The target was a bacterial SCP orthologue domain-containing protein from Actinomycetota, and the sequence used may represent a single domain of it. The site lay across a helix bearing arginines, neighbouring strands with both charged and nonpolar side chains, and a proline-containing loop.

Target sequence: MPARLRVQPPAEVAAARARIAEATAAGTTPERADLRLLVKHYLAVLETRAPGRSVEVRVPPFAAVQVIEGVRHTRGTPPAVIETDAATWIALATGELDWTAATDAGRVVASGERTDLTPYLPLD

Starting design, a 71-residue minibinder: EDEDEKEIKELYKNASSNLPGIPYSPDYEIEDDGITFTFYEDGTLKITAPKDNPKKKEVYNDMKEYLKQYI

Predicted structure:
């Protein structure tokens, strides 16, 4: 049984976002722990907002969730997959990056039906 | 082969039926902080890591937790 993701306390989310913004402004690499926290947080928000098992959203190596109501998949391959890196996922979740812009830039790998996350974004 | 790599390979072997590649790809790769994980359909996993990567421990820990989601 996969572990369920939990939304993080708002203060921790805000602090991680602030540290990432500071690193970006300073031209330094964001802390890995901050990326992990935000990825897991926003995947948990998506799962709460759009419960279901028709689409799997993967942000390796930090987390993955199944979301969005629809045709229930059986054992084996999920019917649809979305995959992004951590930076792209966080930018989509916060509204810094549009879904269409991310897909046009090749920053999202999407396969299968109902892989358009536009109706659910941003998640903050 | 270090012990963390052996554990990750074992985790993938147990998780492989639930972590399929993106459709139309016979192999599936994750690259993270200079470390590449190549996932094969037969349940084997190749790890390519620079010998002295300072992020290696943290990357391997995150990958272990990621794969546990699929077991």
């Amino acid at each position: 049984m996969p572990a369920r993701l939990r939304v993080q306390p708002p203060a921790e989310v805000a602090a991680a976002r602030a540290r990432i913004a500071e690193a970006t402004a300073a031209g330094t690499t964001p802390e890995r722990a901050d990326l992990r926290l935000l990825v897991k947080h926003y995947l948990a928000v998506l799962e709460t907002r759009a419960p279901g098992r028709s689409v799997e959203v993967r942000v390796p190596p930090f987390a993955a969730v199944q979301v969005i109501e629809g045709v229930r998949h059986t054992r084996g391959t999920p019917p649809a997959v979305i995959e992004t890196d951590a930076a792209t996922w966080i930018a989509l979740a916060t509204g810094e990056l549009d879904w269409t812009a991310a897909t046009d830039a090749g920053r999202v790998v999407a396969s299968g039906e109902r892989t358009d996350l536009t109706p659910y974004l941003p998640l903050d | 082969e270090d012990e963390d790599e052996k554990e990750i390979k074992e985790l993938y072997k147990n998780a492989s039926s639930n972590l399929p590649g993106i459709p139309y790809s016979p192999d599936y790769e994750i690259e993270d902080d200079g470390i590449t994980f190549t996932f094969y359909e037969d349940g084997t996993l190749k790890i390519t890591a620079p010998k002295d990567n300072p992020k290696k421990k943290e990357v391997y820990n995150d990958m272990k937790e990621y794969l546990k989601q699929y077991i």

All structures and binding effects described here were computed, and none was measured. Each variant was made from the best design available at that point, termed the reference, and compared with it. The starting design was the first reference, and it met the target through its first strand, its second helix and adjacent loops.

Val59→Thr + Asp62→Glu, both in the binder's second helix, was predicted to be severely damaging. In the reference, Val59 had packed against target Arg32, while Asp62 had formed salt bridges with target Arg32 and Arg36 and rested against Pro61 and Phe62. The variant could not be placed reliably on the target. Glutamate's extra length may have misplaced the charge, but the more polar threonine could also have contributed.

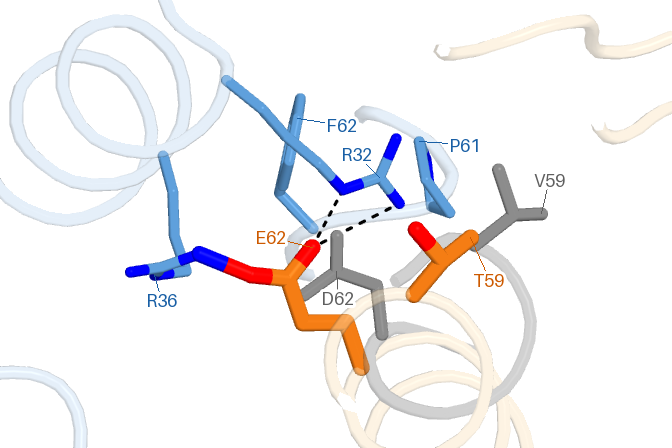
Val59→Thr + Asp62→Glu near target Arg32, Arg36, Pro61 and Phe62, with old side chains in gray, new ones in orange and target residues in blue. Only one of the repeated predictions is pictured each time, with dashes for its possible hydrogen bonds; the text counts only contacts that most of the models share.

Leu19→Phe + Lys55→Leu was expected to enhance affinity, and the variant became the reference. Loop residue Leu19 had only grazed target Arg58, and neither Phe19 nor either residue at helical position 55 made a lasting target contact. Binder Asp33 also lost its salt bridge with target Arg32. The contacts did not explain the gain, which may have arisen within the binder.

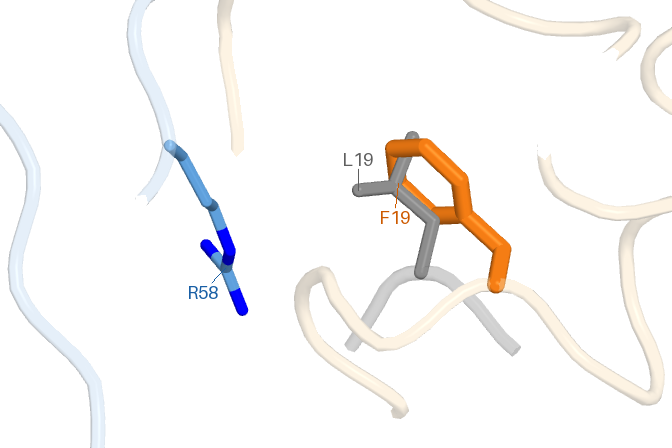
Leu19→Phe, shown with target Arg58.

For Lys68→Val, in the second helix, essentially no change in affinity was predicted, and the reference was kept. Lysine had brushed target Pro2, whereas valine made no persistent contact. Salt bridges appeared from binder Glu58 to target Arg32 and from binder Glu65 to target Lys40, without a net benefit.

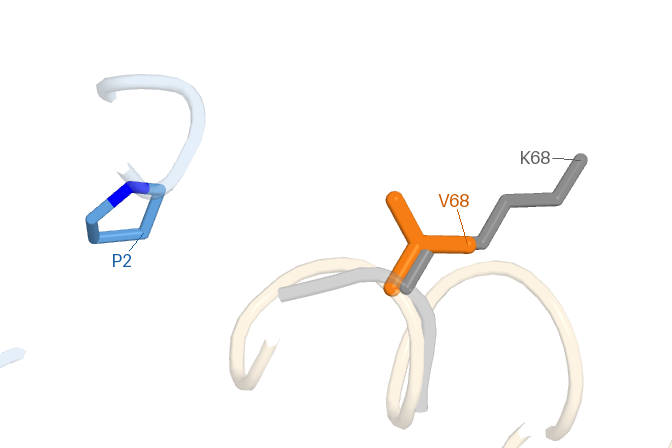
Lys68→Val, shown with target Pro2.

A large reduction in affinity was expected from Ile30→Tyr + Asp62→Phe. Ile30, in the first strand, had packed on target Pro60, and Asp62 had paired with target Arg32 and Arg36. No dependable binding arrangement emerged. Phenylalanine could not supply those salt bridges, and tyrosine may have crowded the proline, although the effects were not separated.

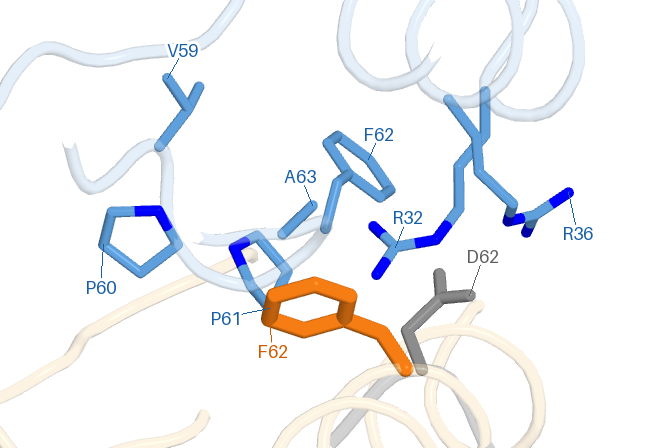
Asp62→Phe, overlaid on the reference pose, with target Arg32, Arg36 and residues Val59 to Ala63.

Ser16→Asp + Tyr28→Trp was predicted to be strongly damaging. In the first strand, Tyr28 had both hydrogen-bonded to and packed against target Glu83, whereas tryptophan merely skimmed target Arg58. In the first helix, Ser16 had lacked a steady contact, and aspartate only just reached target Arg75. Loss of the Glu83 interaction was the likelier cause, though it was not isolated here.

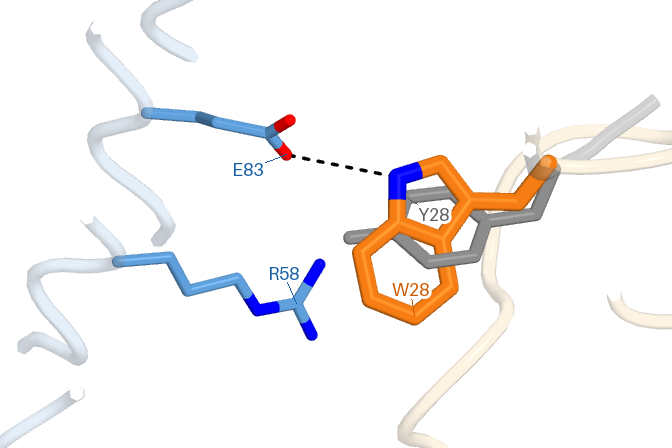
Tyr28→Trp, shown with target Arg58 and Glu83.

The single replacement Tyr70→Phe, at the end of the second helix, was predicted to be advantageous and was carried forward. Tyrosine had hydrogen-bonded to target Glu56. Phenylalanine instead packed against target Glu56, Arg58 and Ala64, and binder Ile22 gained packing on target Val81. Removing the hydroxyl apparently let the ring settle against alanine and the aliphatic parts of the charged side chains, outweighing the lost bond.

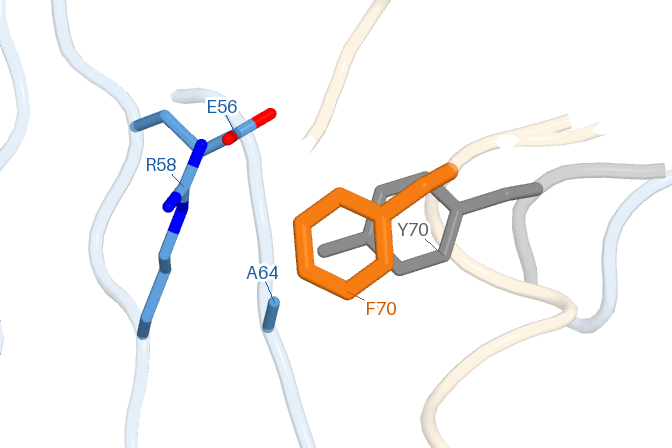
Tyr70→Phe, shown with target Glu56, Arg58 and Ala64.

Enhanced affinity was expected for Pro23→Gly + Tyr40→Lys, which became the new reference. Loop residue Pro23 had made marginal contact with target Ser111, and glycine made none that persisted. Binder position 40, in the second strand, had no stable target contact before or after. Greater loop freedom or altered surface charge might have helped, but the contacts offered no explanation.

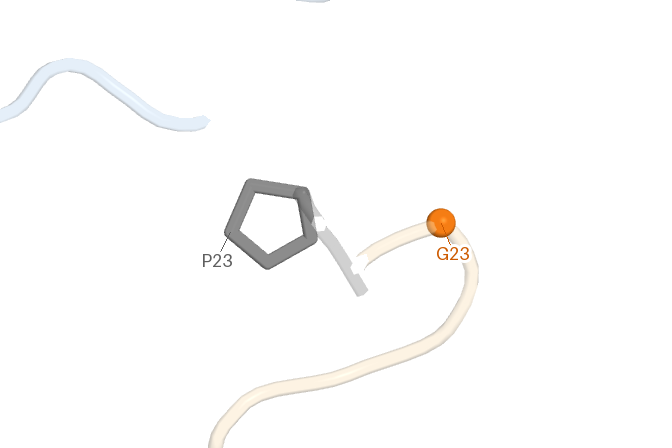
Pro23→Gly, with the earlier binder overlaid on the new pose and no target residue close enough to draw.

Pro20→Ser was predicted to be tolerated, with affinity about the same, and was not adopted. Both residues hydrogen-bonded to target Arg58 through the loop backbone. That interaction evidently did not require the proline ring.

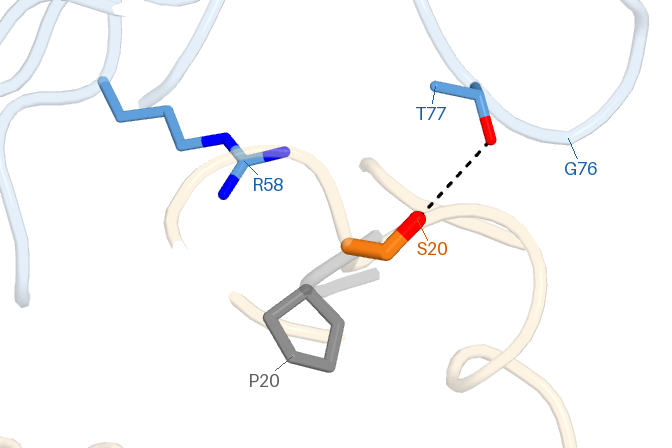
Pro20→Ser, shown with target Arg58, Gly76 and Thr77.

Val59→Trp + Met63→Tyr was expected to reduce affinity sharply. In the reference, these residues of the second helix had only lightly touched target Arg32 and Pro61, respectively. The variant had no credible docked position. Large aromatic side chains on either side of binder Asp62 may have obstructed the helix's approach or disturbed the binder's own packing.

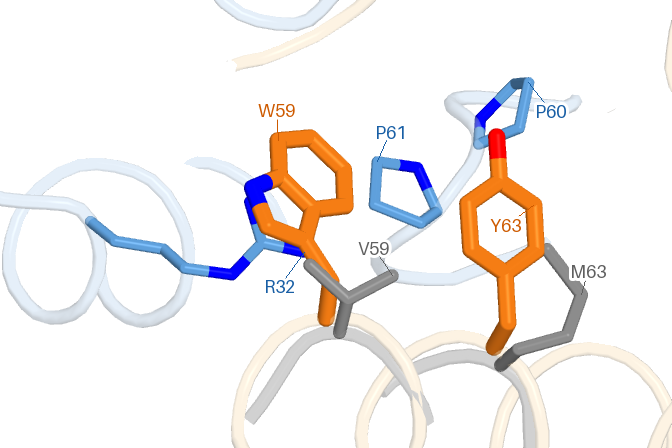
Val59→Trp + Met63→Tyr, shown with target Arg32, Pro60 and Pro61.

With Asp32→Asn + Tyr66→Arg, the predicted damage was severe. Asp32, in the binder's first strand, had formed a salt bridge with target Arg32 and packed on Pro61. Tyr66, in the second helix, had covered target Pro60, Pro61 and Ala63. The modelled complex became unreliable. Asparagine removed a complementary charge and arginine put a charge against a nonpolar patch, so either could have been responsible.

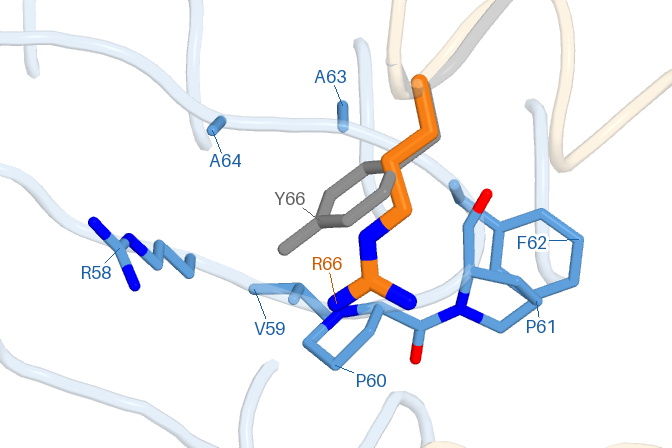
Tyr66→Arg, overlaid on the reference pose, with target residues Arg58 to Ala64.

Asp62→Pro + Met63→Glu was predicted to be highly damaging. Asp62 had engaged target Arg32, Arg36 and Phe62, and Met63 had lain at the edge of target Pro61, but no trustworthy pose was found for the variant. Proline removed the carboxylate and probably distorted the helix. An acid at the adjacent position did not rescue the design.

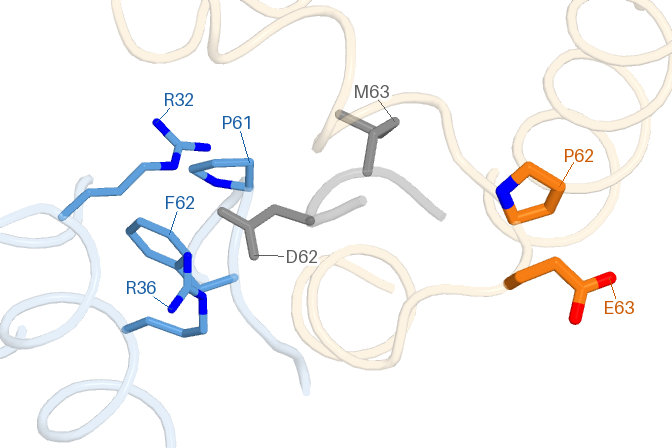
Asp62→Pro + Met63→Glu, overlaid on the reference pose, with target Arg32, Arg36, Pro61 and Phe62.

Ile22→Val + Leu55→Lys was expected to reduce affinity and was discarded. Neither the loop position nor the helical one contacted the target consistently, before or after, so the contacts left the decline unexplained. It was compatible with Leu55 having contributed to the earlier gain, but shortening Ile22 could equally have mattered.

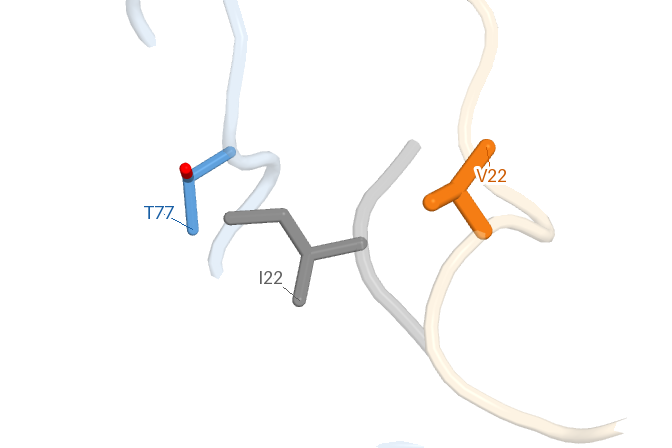
Ile22→Val, shown with target Thr77.

On its own, Tyr28→Leu was predicted to be very damaging. Leucine still packed against target Glu83 but could not reproduce tyrosine's hydrogen bond to it. Together with the tryptophan variant, this suggested that hydrophobic bulk was insufficient and that the position needed a hydroxyl held at the right distance by the aromatic ring.

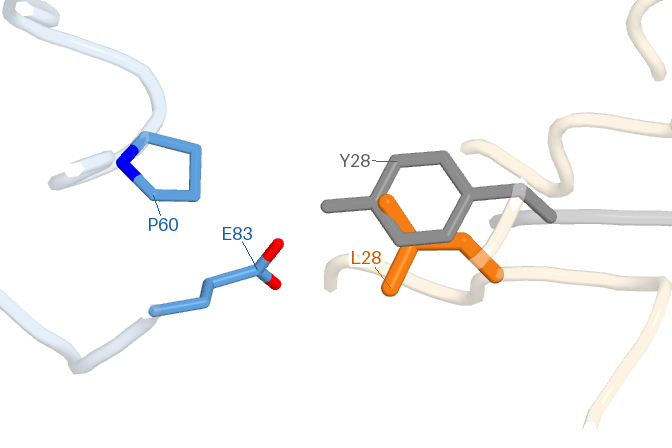
Tyr28→Leu, shown with target Pro60 and Glu83.

For Pro20→Gln + Asp62→Tyr, a steep fall in affinity was expected. The reference had a backbone hydrogen bond from Pro20 to target Arg58 and salt bridges from Asp62 to target Arg32 and Arg36, whereas the variant adopted no convincing position. Since serine had been tolerated at position 20, the bulky, uncharged tyrosine was the stronger suspect, although glutamine was not tested alone.

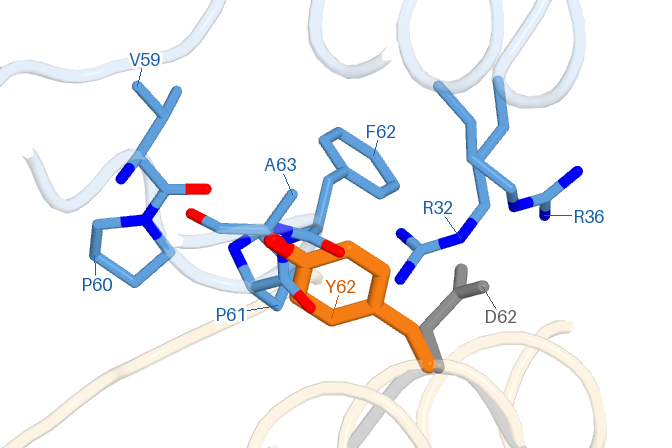
Asp62→Tyr, overlaid on the reference pose, with target Arg32, Arg36 and residues Val59 to Ala63.

Asp62→Val was predicted to be severely damaging by itself. Aspartate's salt bridges with target Arg32 and Arg36 and its packing on Phe62 gave way to a complex that could not be modelled with confidence. Valine is close to aspartate in size, which pointed to the missing charge rather than crowding, though its branching also suits helices poorly. This variant isolated the importance of binder position 62.

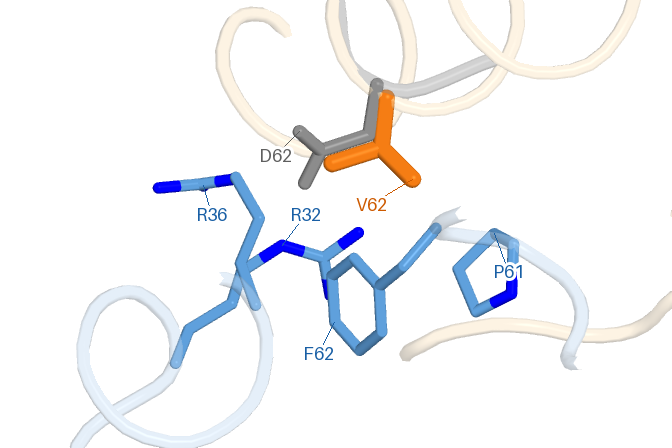
Asp62→Val, overlaid on the reference pose, with target Arg32, Arg36, Pro61 and Phe62.

Ser17→Asn + Asp62→Phe was expected to reduce affinity greatly. Loop residue Ser17 had made no regular target contact, while Asp62 had held target Arg32 and Arg36. The binder's placement was again uncertain. Phenylalanine had now given this result alongside different replacements, making loss of the aspartate the most economical explanation.

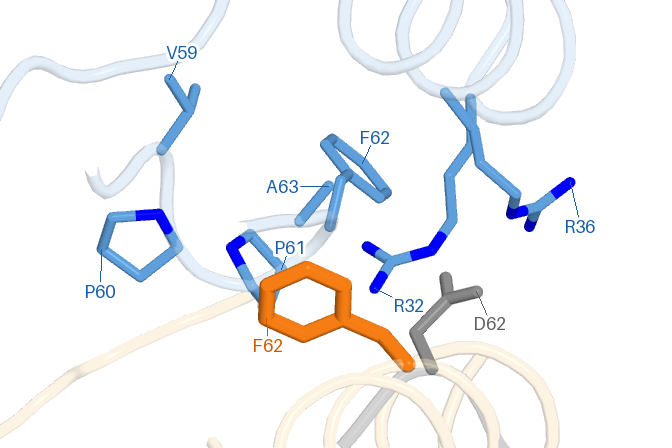
Asp62→Phe, overlaid on the reference pose, with target Arg32, Arg36 and residues Val59 to Ala63.

Gln69→Phe + Phe70→Leu, at the end of the second helix, was predicted to be damaging. Gln69 had packed on target Ala63 and Ala64 and hydrogen-bonded to the Ala64 backbone. Phenylalanine kept the packing and reached target Ala3 and Leu5, but lost the bond. Leu70 retained target Arg58 while giving up Glu56 and Ala64. The added nonpolar contacts, including binder Tyr66 on target Phe62, apparently did not offset these losses.

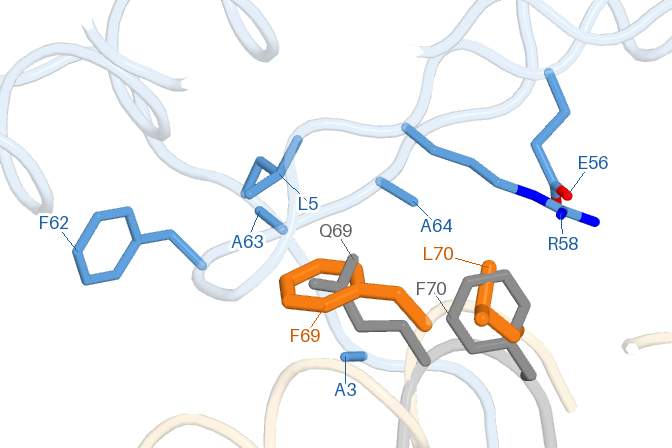
Gln69→Phe + Phe70→Leu, shown with target Ala3, Leu5, Glu56, Arg58, Phe62, Ala63 and Ala64.

Reduced affinity was expected from Val59→Asn + Lys68→Glu, both in the second helix. Asparagine, like valine, only brushed target Arg32, and Glu68 grazed target Pro2 where lysine had made no steady contact. Binder Ile22 and Asp62 gained packing on target Glu83 and Pro61, respectively, and binder Glu65 paired with target Lys40. However, binder Tyr28 no longer packed on Glu83. That shift may have mattered, but could not be assigned to either replacement.

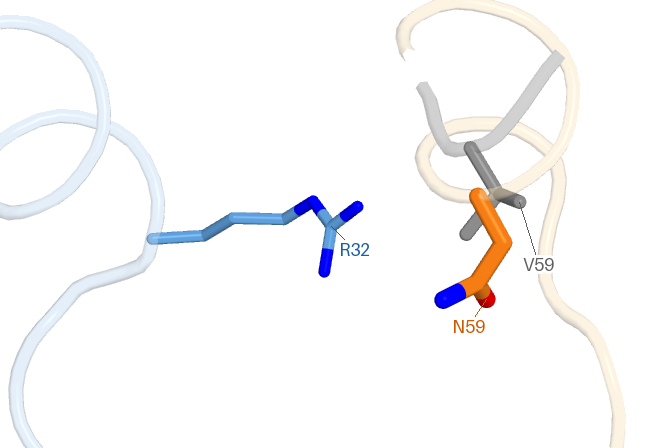
Val59→Asn, shown with target Arg32.

The loop replacements Pro20→Asp + Gly21→Tyr were predicted to be damaging. Asp20 packed on target Thr77 in place of the backbone hydrogen bond to target Arg58, and position 21 remained without a steady contact. Either replacement may have reshaped the loop, since glycine permits backbone angles that tyrosine disfavors.

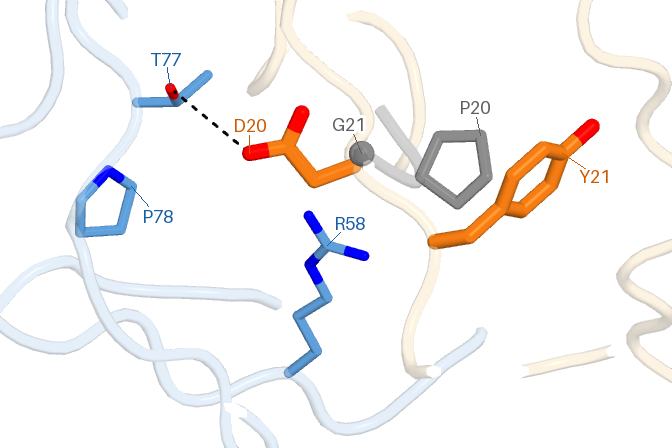
Pro20→Asp + Gly21→Tyr, with the earlier binder overlaid on the new pose, near target Arg58, Thr77 and Pro78.

The best design overall carried Leu19→Phe + Lys55→Leu + Tyr70→Phe + Pro23→Gly + Tyr40→Lys. It was expected to have much higher affinity than the starting design, and its interface was modelled with confidence. Of the new residues, only Phe70 made steady contact with the target.

Final design: EDEDEKEIKELYKNASSNFPGIGYSPDYEIEDDGITFTFKEDGTLKITAPKDNPLKKEVYNDMKEYLKQFI

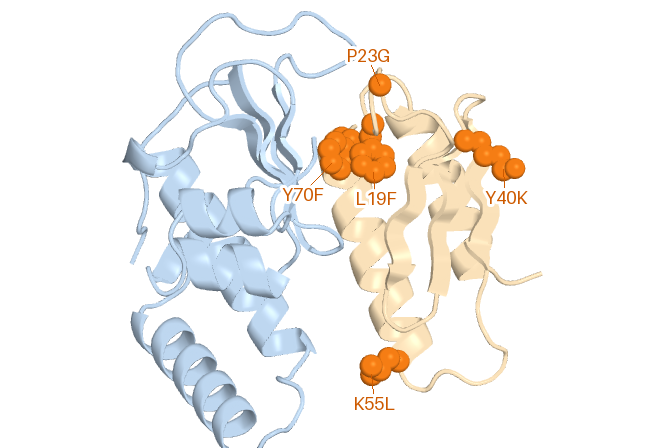
The whole final complex, with the target in pale blue, the binder in pale orange and side chains that differ from the start as orange spheres.

The predictions favored a binder that presented acidic side chains to the target's helical arginines. Asp62, paired with target Arg32 and Arg36, was the clearest requirement, as every variant replacing it lost a reliable pose. Binder Asp32 and Glu58 added salt bridges to target Arg32 and Arg36, respectively. Nearby, binder Ile30 and Tyr66 supplied nonpolar and aromatic cover for the target's Pro60, Pro61 and Ala63 patch, although neither was tested alone. Tyrosine was favored at binder position 28, where it hydrogen-bonded to target Glu83, but phenylalanine at position 70, where packing on target Glu56, Arg58 and Ala64 appeared more valuable. The favored designs also kept hydrogen bonds from Gln69 to the target Ala64 backbone and from the backbone of position 20, as proline or serine, to target Arg58.

The predictions argued against replacing binder Asp62 or Tyr28. With less certainty, because the replacements came in pairs, they also disfavored bulky aromatics at binder positions 59 and 63, arginine at position 66, and trading the existing interactions of positions 69 and 70 for more peripheral nonpolar contact.